Student: The target is the SseB protein N-terminal domain-containing protein from Streptomyces: MTPPEPHAHGGRAHHDRARPPRPHTLAQPTEALLSTSPLPEAAESEHDQPLTLAILRRLVGNDWARLPGSTLVVLSADPEGNGYSPFSTYERARYAPEDDGLRGEVYPLESELANDPDLRRLFPQIPDNAVAALVIYPLG

The starting minibinder is: SLSFRDKKYVKILADVAKEYGLDLDEVRDKMHEAGEFDYDVIRELLKGLSEEEREEFFRKLNARIDKYNQ

Backbone model:
Amino acid sequence: MTPPEPHAHGGRAHHDRARPPRPHTLAQPTEALLSTSPLPEAAESEHDQPLTLAILRRLVGNDWARLPGSTLVVLSADPEGNGYSPFSTYERARYAPEDDGLRGEVYPLESELANDPDLRRLFPQIPDNAVAALVIYPLG
Amino acid sequence: SLSFRDKKYVKILADVAKEYGLDLDEVRDKMHEAGEFDYDVIRELLKGLSEEEREEFFRKLNARIDKYNQ
């Protein structure tokens, strides 16, 4: 009773390296000063800003719209593609970027902390710059 | 120091530990000292419980951790 084990995951994982076009640099304080509504789902993919759900919806609805539904979503370990793992799970949380914009820390939602003093002891302070986030965990 | 996910596990541990009258400050302090969510540290915290109580504790703990990871 020895089932075969395919070993095709490590160095054989391939993924389309297509990236969204690099956003060109706009006068970012000017965009913030316009006091406009959140970016429309269809209008914005090119600014120096993090991926938001609005941007993701646009990717799914436009750039990826004709991909088969069986297309896997695979996560890269870094910008150079040195490792890949499929999606495992997600968690709603808050994210506070560090000054370099490349790393940050994750914190619980305020609603979780407001109702749970024991959780507050583990997260006694949330930085002022923490924003709502969806944390995506890889399988491996 | 403890990661975000390890702190969520420590929160779950504290909720179960409360049911058994354990000192929650000690539970948290021991986990911070360990630097990760560590089952050997948990076993030390439970040394005052009977074997049957320890088995029930881990059953409850593992079930809640599994639910969190879904």

Every structure and binding outcome here comes from prediction rather than measurement.

How would the binder mutations R59->E/N69->F change the interaction with the target?

Tutor: They are predicted to weaken it greatly, leaving no reliable bound pose. Both sit on helix 4, where R59 makes no stable contact and N69 only grazes target T89. Such sparse contacts don't explain the loss.

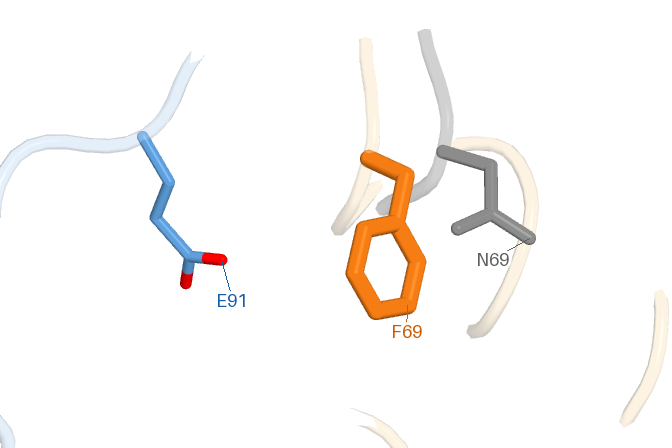
Close-up of N69->F near target E91, with the old side chain gray, the new one orange and target residues blue. Here and below, any dashes link polar atoms that lie close in one sampled model; the text goes by what most predictions agree on, which may be fewer bonds.

Student: Is K7->Y/D15->H an upgrade or a downgrade?

Tutor: A predicted downgrade, with an uncertain pose. On helix 1, K7 hydrogen-bonds to the backbone of target L122 and rests against target L122 and F123, a fit tyrosine may not reproduce. Any relief from removing D15's negative charge near target D118 doesn't rescue the pair.

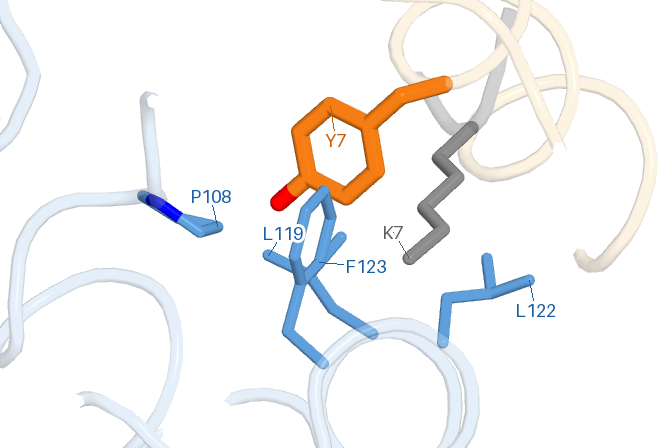
K7->Y with target L119, L122 and F123.

Student: Does F4->D/Q70->P bind more tightly or more loosely?

Tutor: Much more loosely, the model suggests, and it cannot place the binder confidently. F4, on helix 1, nestles among target E91, V106, Y107, P108 and F123. Aspartate would put a negative charge in that largely hydrophobic site, beside an acid. Terminal Q70 only brushes target T89, so F4->D is the likelier cause.

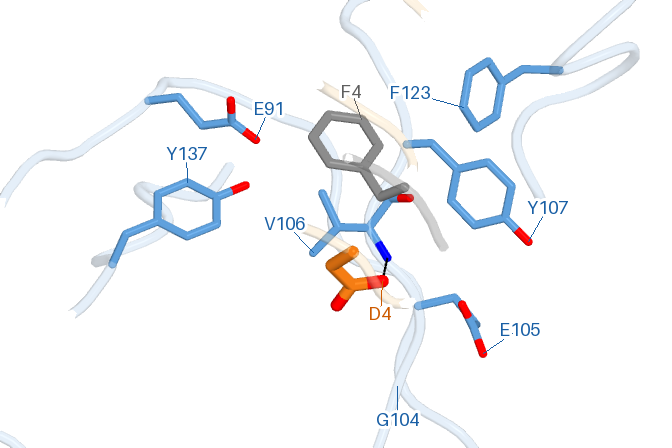
F4->D with target E91, V106, Y107 and F123.

Student: Would R5->W/K11->Y be a stronger or a weaker candidate?

Tutor: Far weaker in prediction, with no dependable pose. On helix 1, R5 lies against target Y137, while K11 lines target D116, D118 and L119 and forms a salt bridge with D116. Tyrosine cannot keep that bridge, though the bulky tryptophan could also contribute.

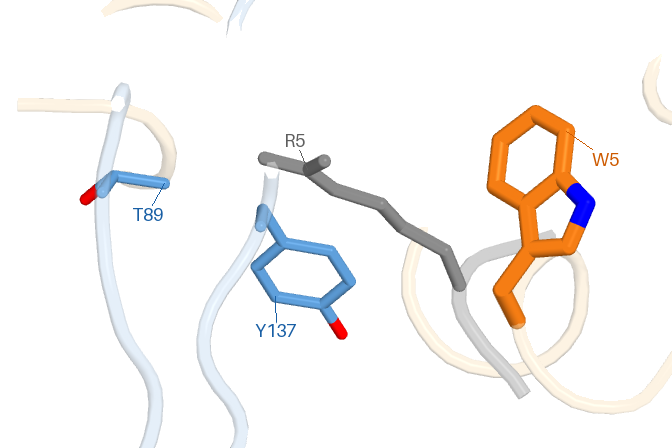
R5->W with target T89 and Y137.

Student: What does R5->K/D15->N do to binding strength?

Tutor: Predicted strength decreases, and the pose is unresolved. Lysine keeps the charge but lacks arginine's flat guanidinium group, which may suit target Y137. Asparagine removes the charge at binder position 15, but the two effects can't be separated.

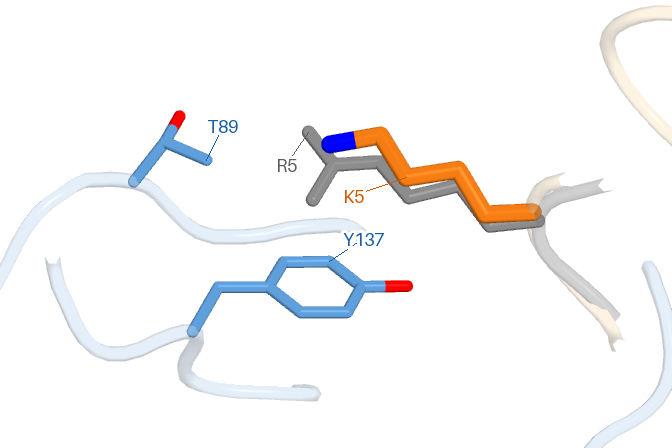
R5->K with target T89 and Y137.

Student: How would R5->I/Y68->R affect the interaction?

Tutor: It is expected to weaken it, again without a trustworthy pose. Isoleucine may be too short for target Y137. On helix 4, Y68 leans on target E91 and hydrogen-bonds to it. Arginine could in principle pair with that acid, but nothing here shows it doing so.

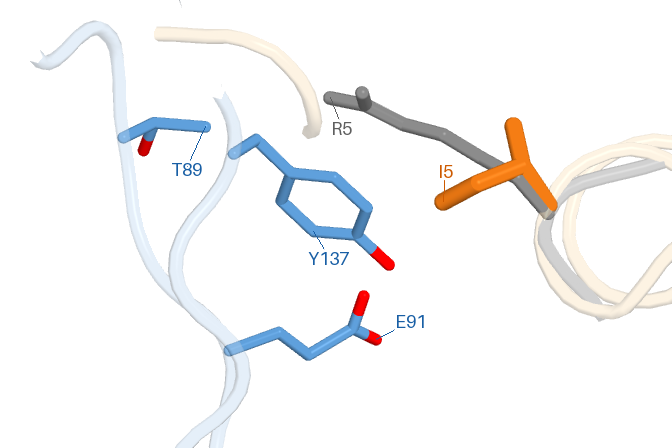
R5->I with target T89, E91 and Y137.

Student: Is K11->L/H32->L a step up or down?

Tutor: A large predicted step down, and the binder's placement becomes uncertain. H32, on helix 2, hardly meets target L122. The likelier cost is at binder position 11, where leucine offers a nonpolar surface but no charge for the acidic target D116 and D118.

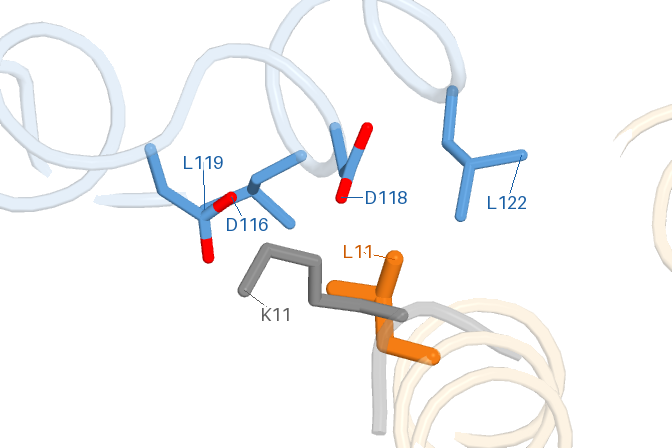
K11->L with target D116, D118 and L119.

Student: Is F4->D/R28->H a tighter or a looser binder?

Tutor: Far looser by prediction, with no convincing pose. R28, on helix 2, touches target R121 and L122, and histidine should ease its charge clash with R121. But both variants carrying F4->D fare very poorly, which points to the lost aromatic ring.

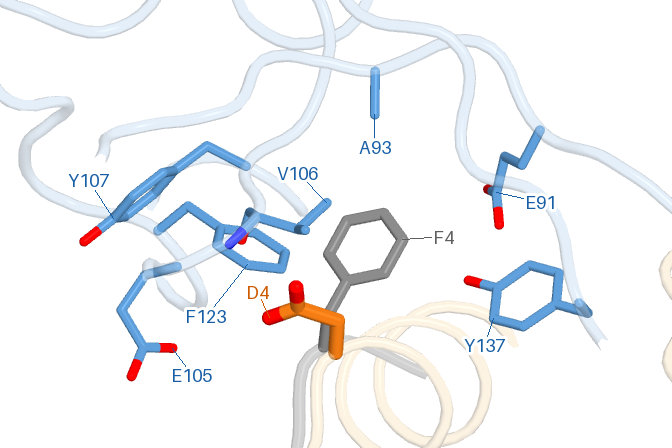
F4->D with target E91, V106, Y107 and F123.

Student: Would L24->T/N69->H make a stronger or a weaker candidate?

Tutor: Neither; it seems equivalent in the model. Position 24, on helix 2, has no lasting target contact either way, and H69 skims target T89 as N69 does. The pose moves and binder K11 stops packing against target D116. The starting design remains the best so far.

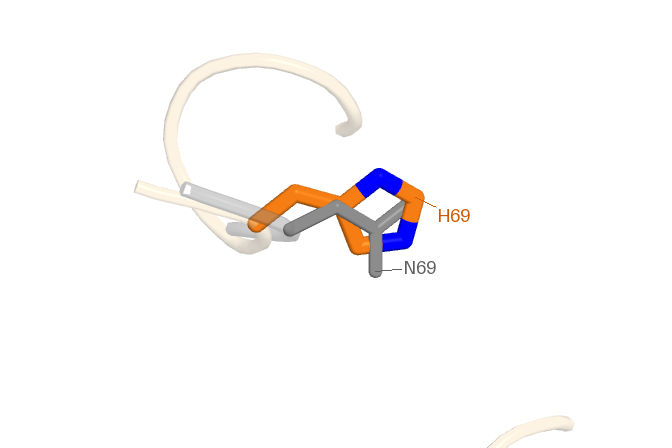
N69->H, with no target residue close enough to be drawn.

Student: What is the impact of A14->I/D29->Y?

Tutor: Predicted binding strength increases greatly, making this the best design so far, and both mutations carry forward. On helix 1, I14 reaches target D118, where alanine makes no stable contact, plausibly filling a gap. Position 29, on helix 2, stays off the target, and binder R28 loses its packing against target L122. Isoleucine is the visible explanation, but an indirect effect of Y29 remains possible.

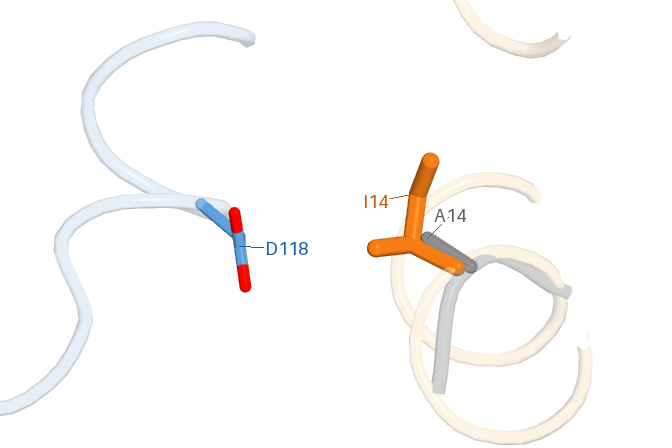
A14->I with target D118.

Student: How would adding R28->F/Y39->F change the interaction?

Tutor: It should strengthen it, by prediction, so both are kept in the new best design so far. Before the mutation, R28 forms a salt bridge with target D118 but presses against the like-charged target R121. In a shifted pose, F28 lies against target R121 and L122. Trading the bridge for uncharged packing may be what helps, though position 39, on helix 3 and off the target, changes too.

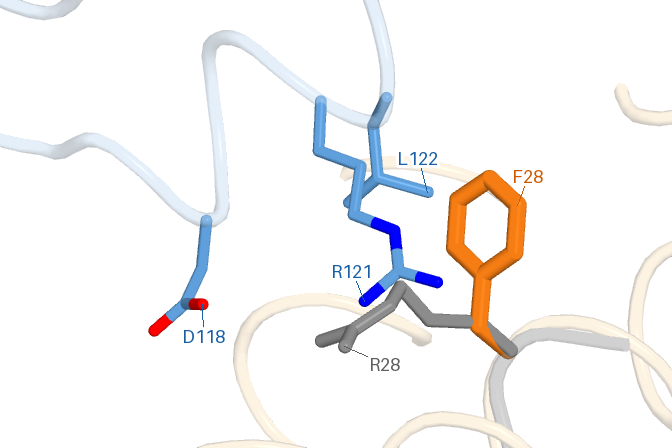
R28->F with target D118, R121 and L122.

Student: Against that design, is Y29->M/Y68->R an upgrade or a downgrade?

Tutor: A computed downgrade. The pose shifts, and R68 has no stable target contact, giving up tyrosine's hydrogen bond and packing with target E91. Opposite charge alone apparently doesn't secure a partner. M29, like Y29, stays off the target, and its share is unknown.

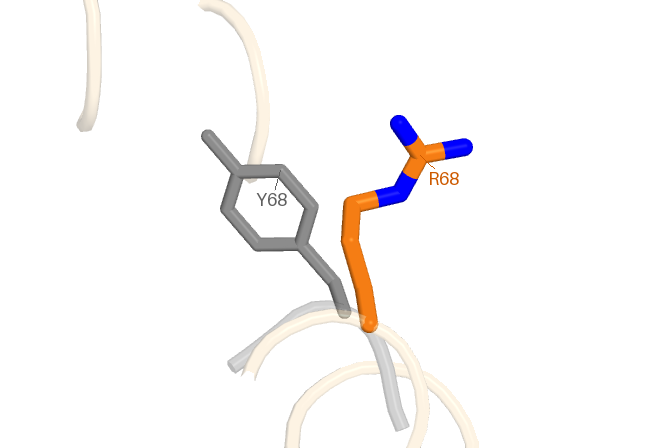
Y68->R, with no target residue close enough to be drawn.

Student: Is K7->L/K11->R tighter or looser than the best design so far?

Tutor: Much looser, in prediction. L7 still contacts target L122 and F123 but cannot donate the hydrogen bond to the L122 backbone. R11 retains lysine's contacts, including the bridge to target D116. As the pose shifts, binder R5 gains a bridge to target E91 and a hydrogen bond to target Y137, binder K8 meets target P108, and binder D15 escapes target D118's repulsion. The contacts therefore don't explain so large a drop.

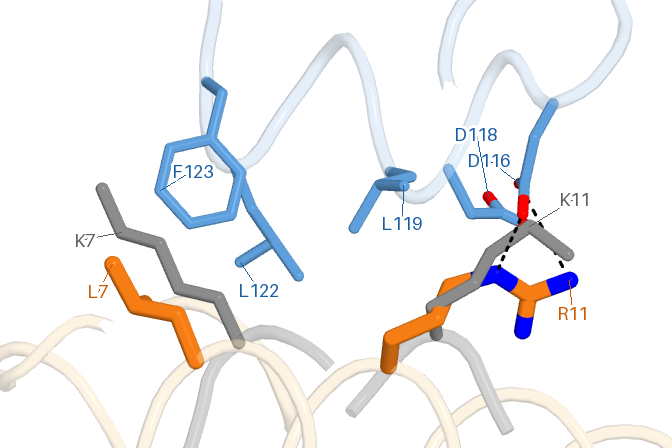
K7->L/K11->R with target D116, D118, L122 and F123.

Student: Would K8->R/K11->E be a stronger or a weaker candidate?

Tutor: Far weaker, the prediction says. On helix 1, R8 preserves lysine's salt bridges with target E91 and E112. E11, however, turns the attraction to target D116 into repulsion and loses contact with target D118, so the charge reversal is probably the main cost.

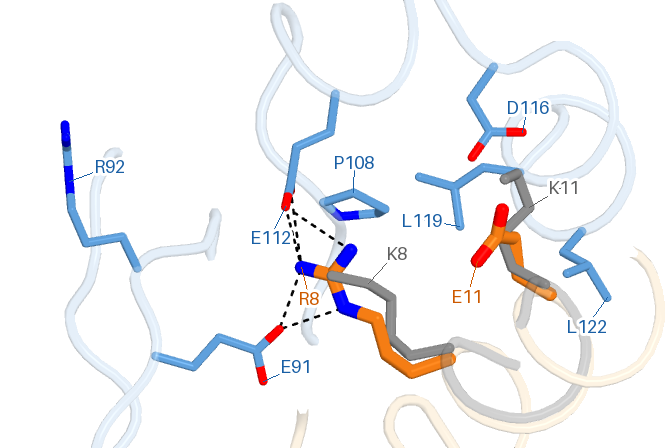
K8->R/K11->E with target E91, E112, D116 and L119.

Student: What effect does K7->Q/F28->L have on binding strength?

Tutor: Modelled strength falls sharply. Q7 keeps contact with target F123 but loses both the packing and the hydrogen bond at target L122. L28 holds on to target L122 but no longer reaches target R121. Both side chains are shorter, and either loss could matter.

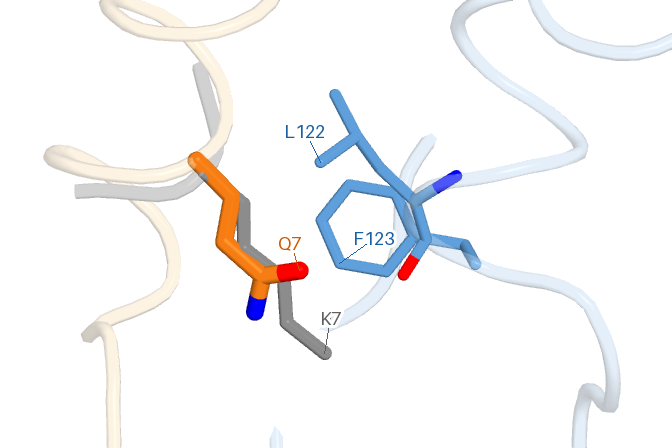
K7->Q with target L122 and F123.

Student: How would K7->L/K8->R change the interaction?

Tutor: It is predicted to weaken it. R8 keeps the bridges to target E91 and E112, and binder F28 gains contact with target D118. L7 again packs without bonding to the target L122 backbone. Every variant replacing K7 does worse, suggesting that bond matters, although none changes K7 alone.

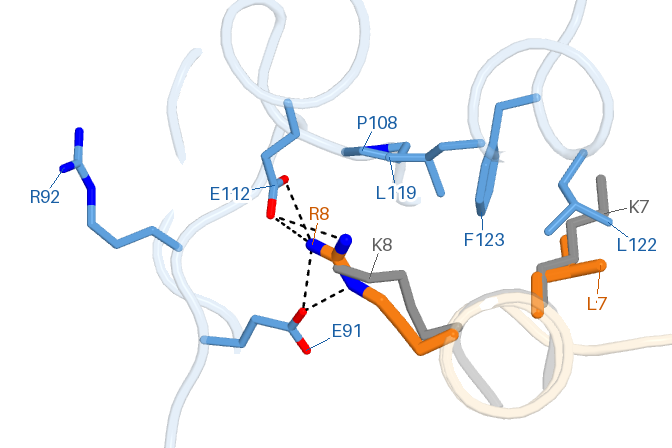
K7->L/K8->R with target E91, E112, L122 and F123.

Student: Which design is best overall?

Tutor: The one carrying A14->I/R28->F/D29->Y/Y39->F, which has a confident modelled interface and is predicted to bind far better than the start: SLSFRDKKYVKILIDVAKEYGLDLDEVFYKMHEAGEFDFDVIRELLKGLSEEEREEFFRKLNARIDKYNQ

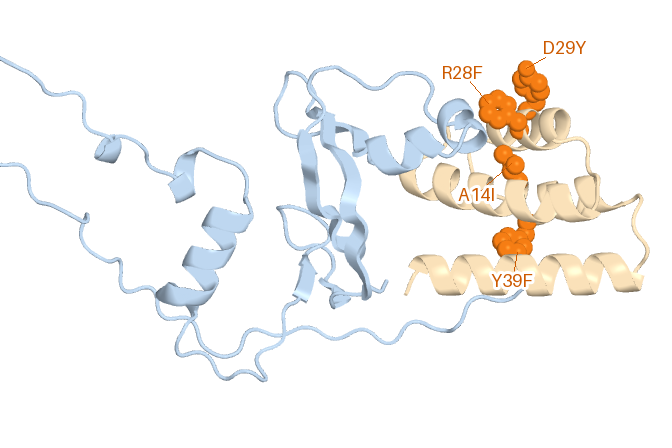
The whole final complex, with the target pale blue, the binder pale orange and side chains that differ from the start as orange spheres.

Student: What does this target want from a binder?

Tutor: Helix 1 carries most of the interface. The predictions favor an aromatic F4 among target V106, Y107, P108 and F123, with R5 against target Y137 and V10 against target L122. They favor lysines where the target offers acids or backbone: K7 to L122, K8 to E91 and E112, K11 to D116, and K18 to D118.

Alongside these, they favor nonpolar bulk, with I14 against target D118 and F28 across target R121 and L122. Binder D25 pairs with target R121, Y68 hydrogen-bonds to target E91, and the Q70 backbone bonds to target T89.

They disfavor an acid at binder position 4 or 11, arginine at 68, and the replacements tried for R5, K7 and K11, even charge-preserving ones. Since all mutations come in pairs, these preferences for single positions remain inferences.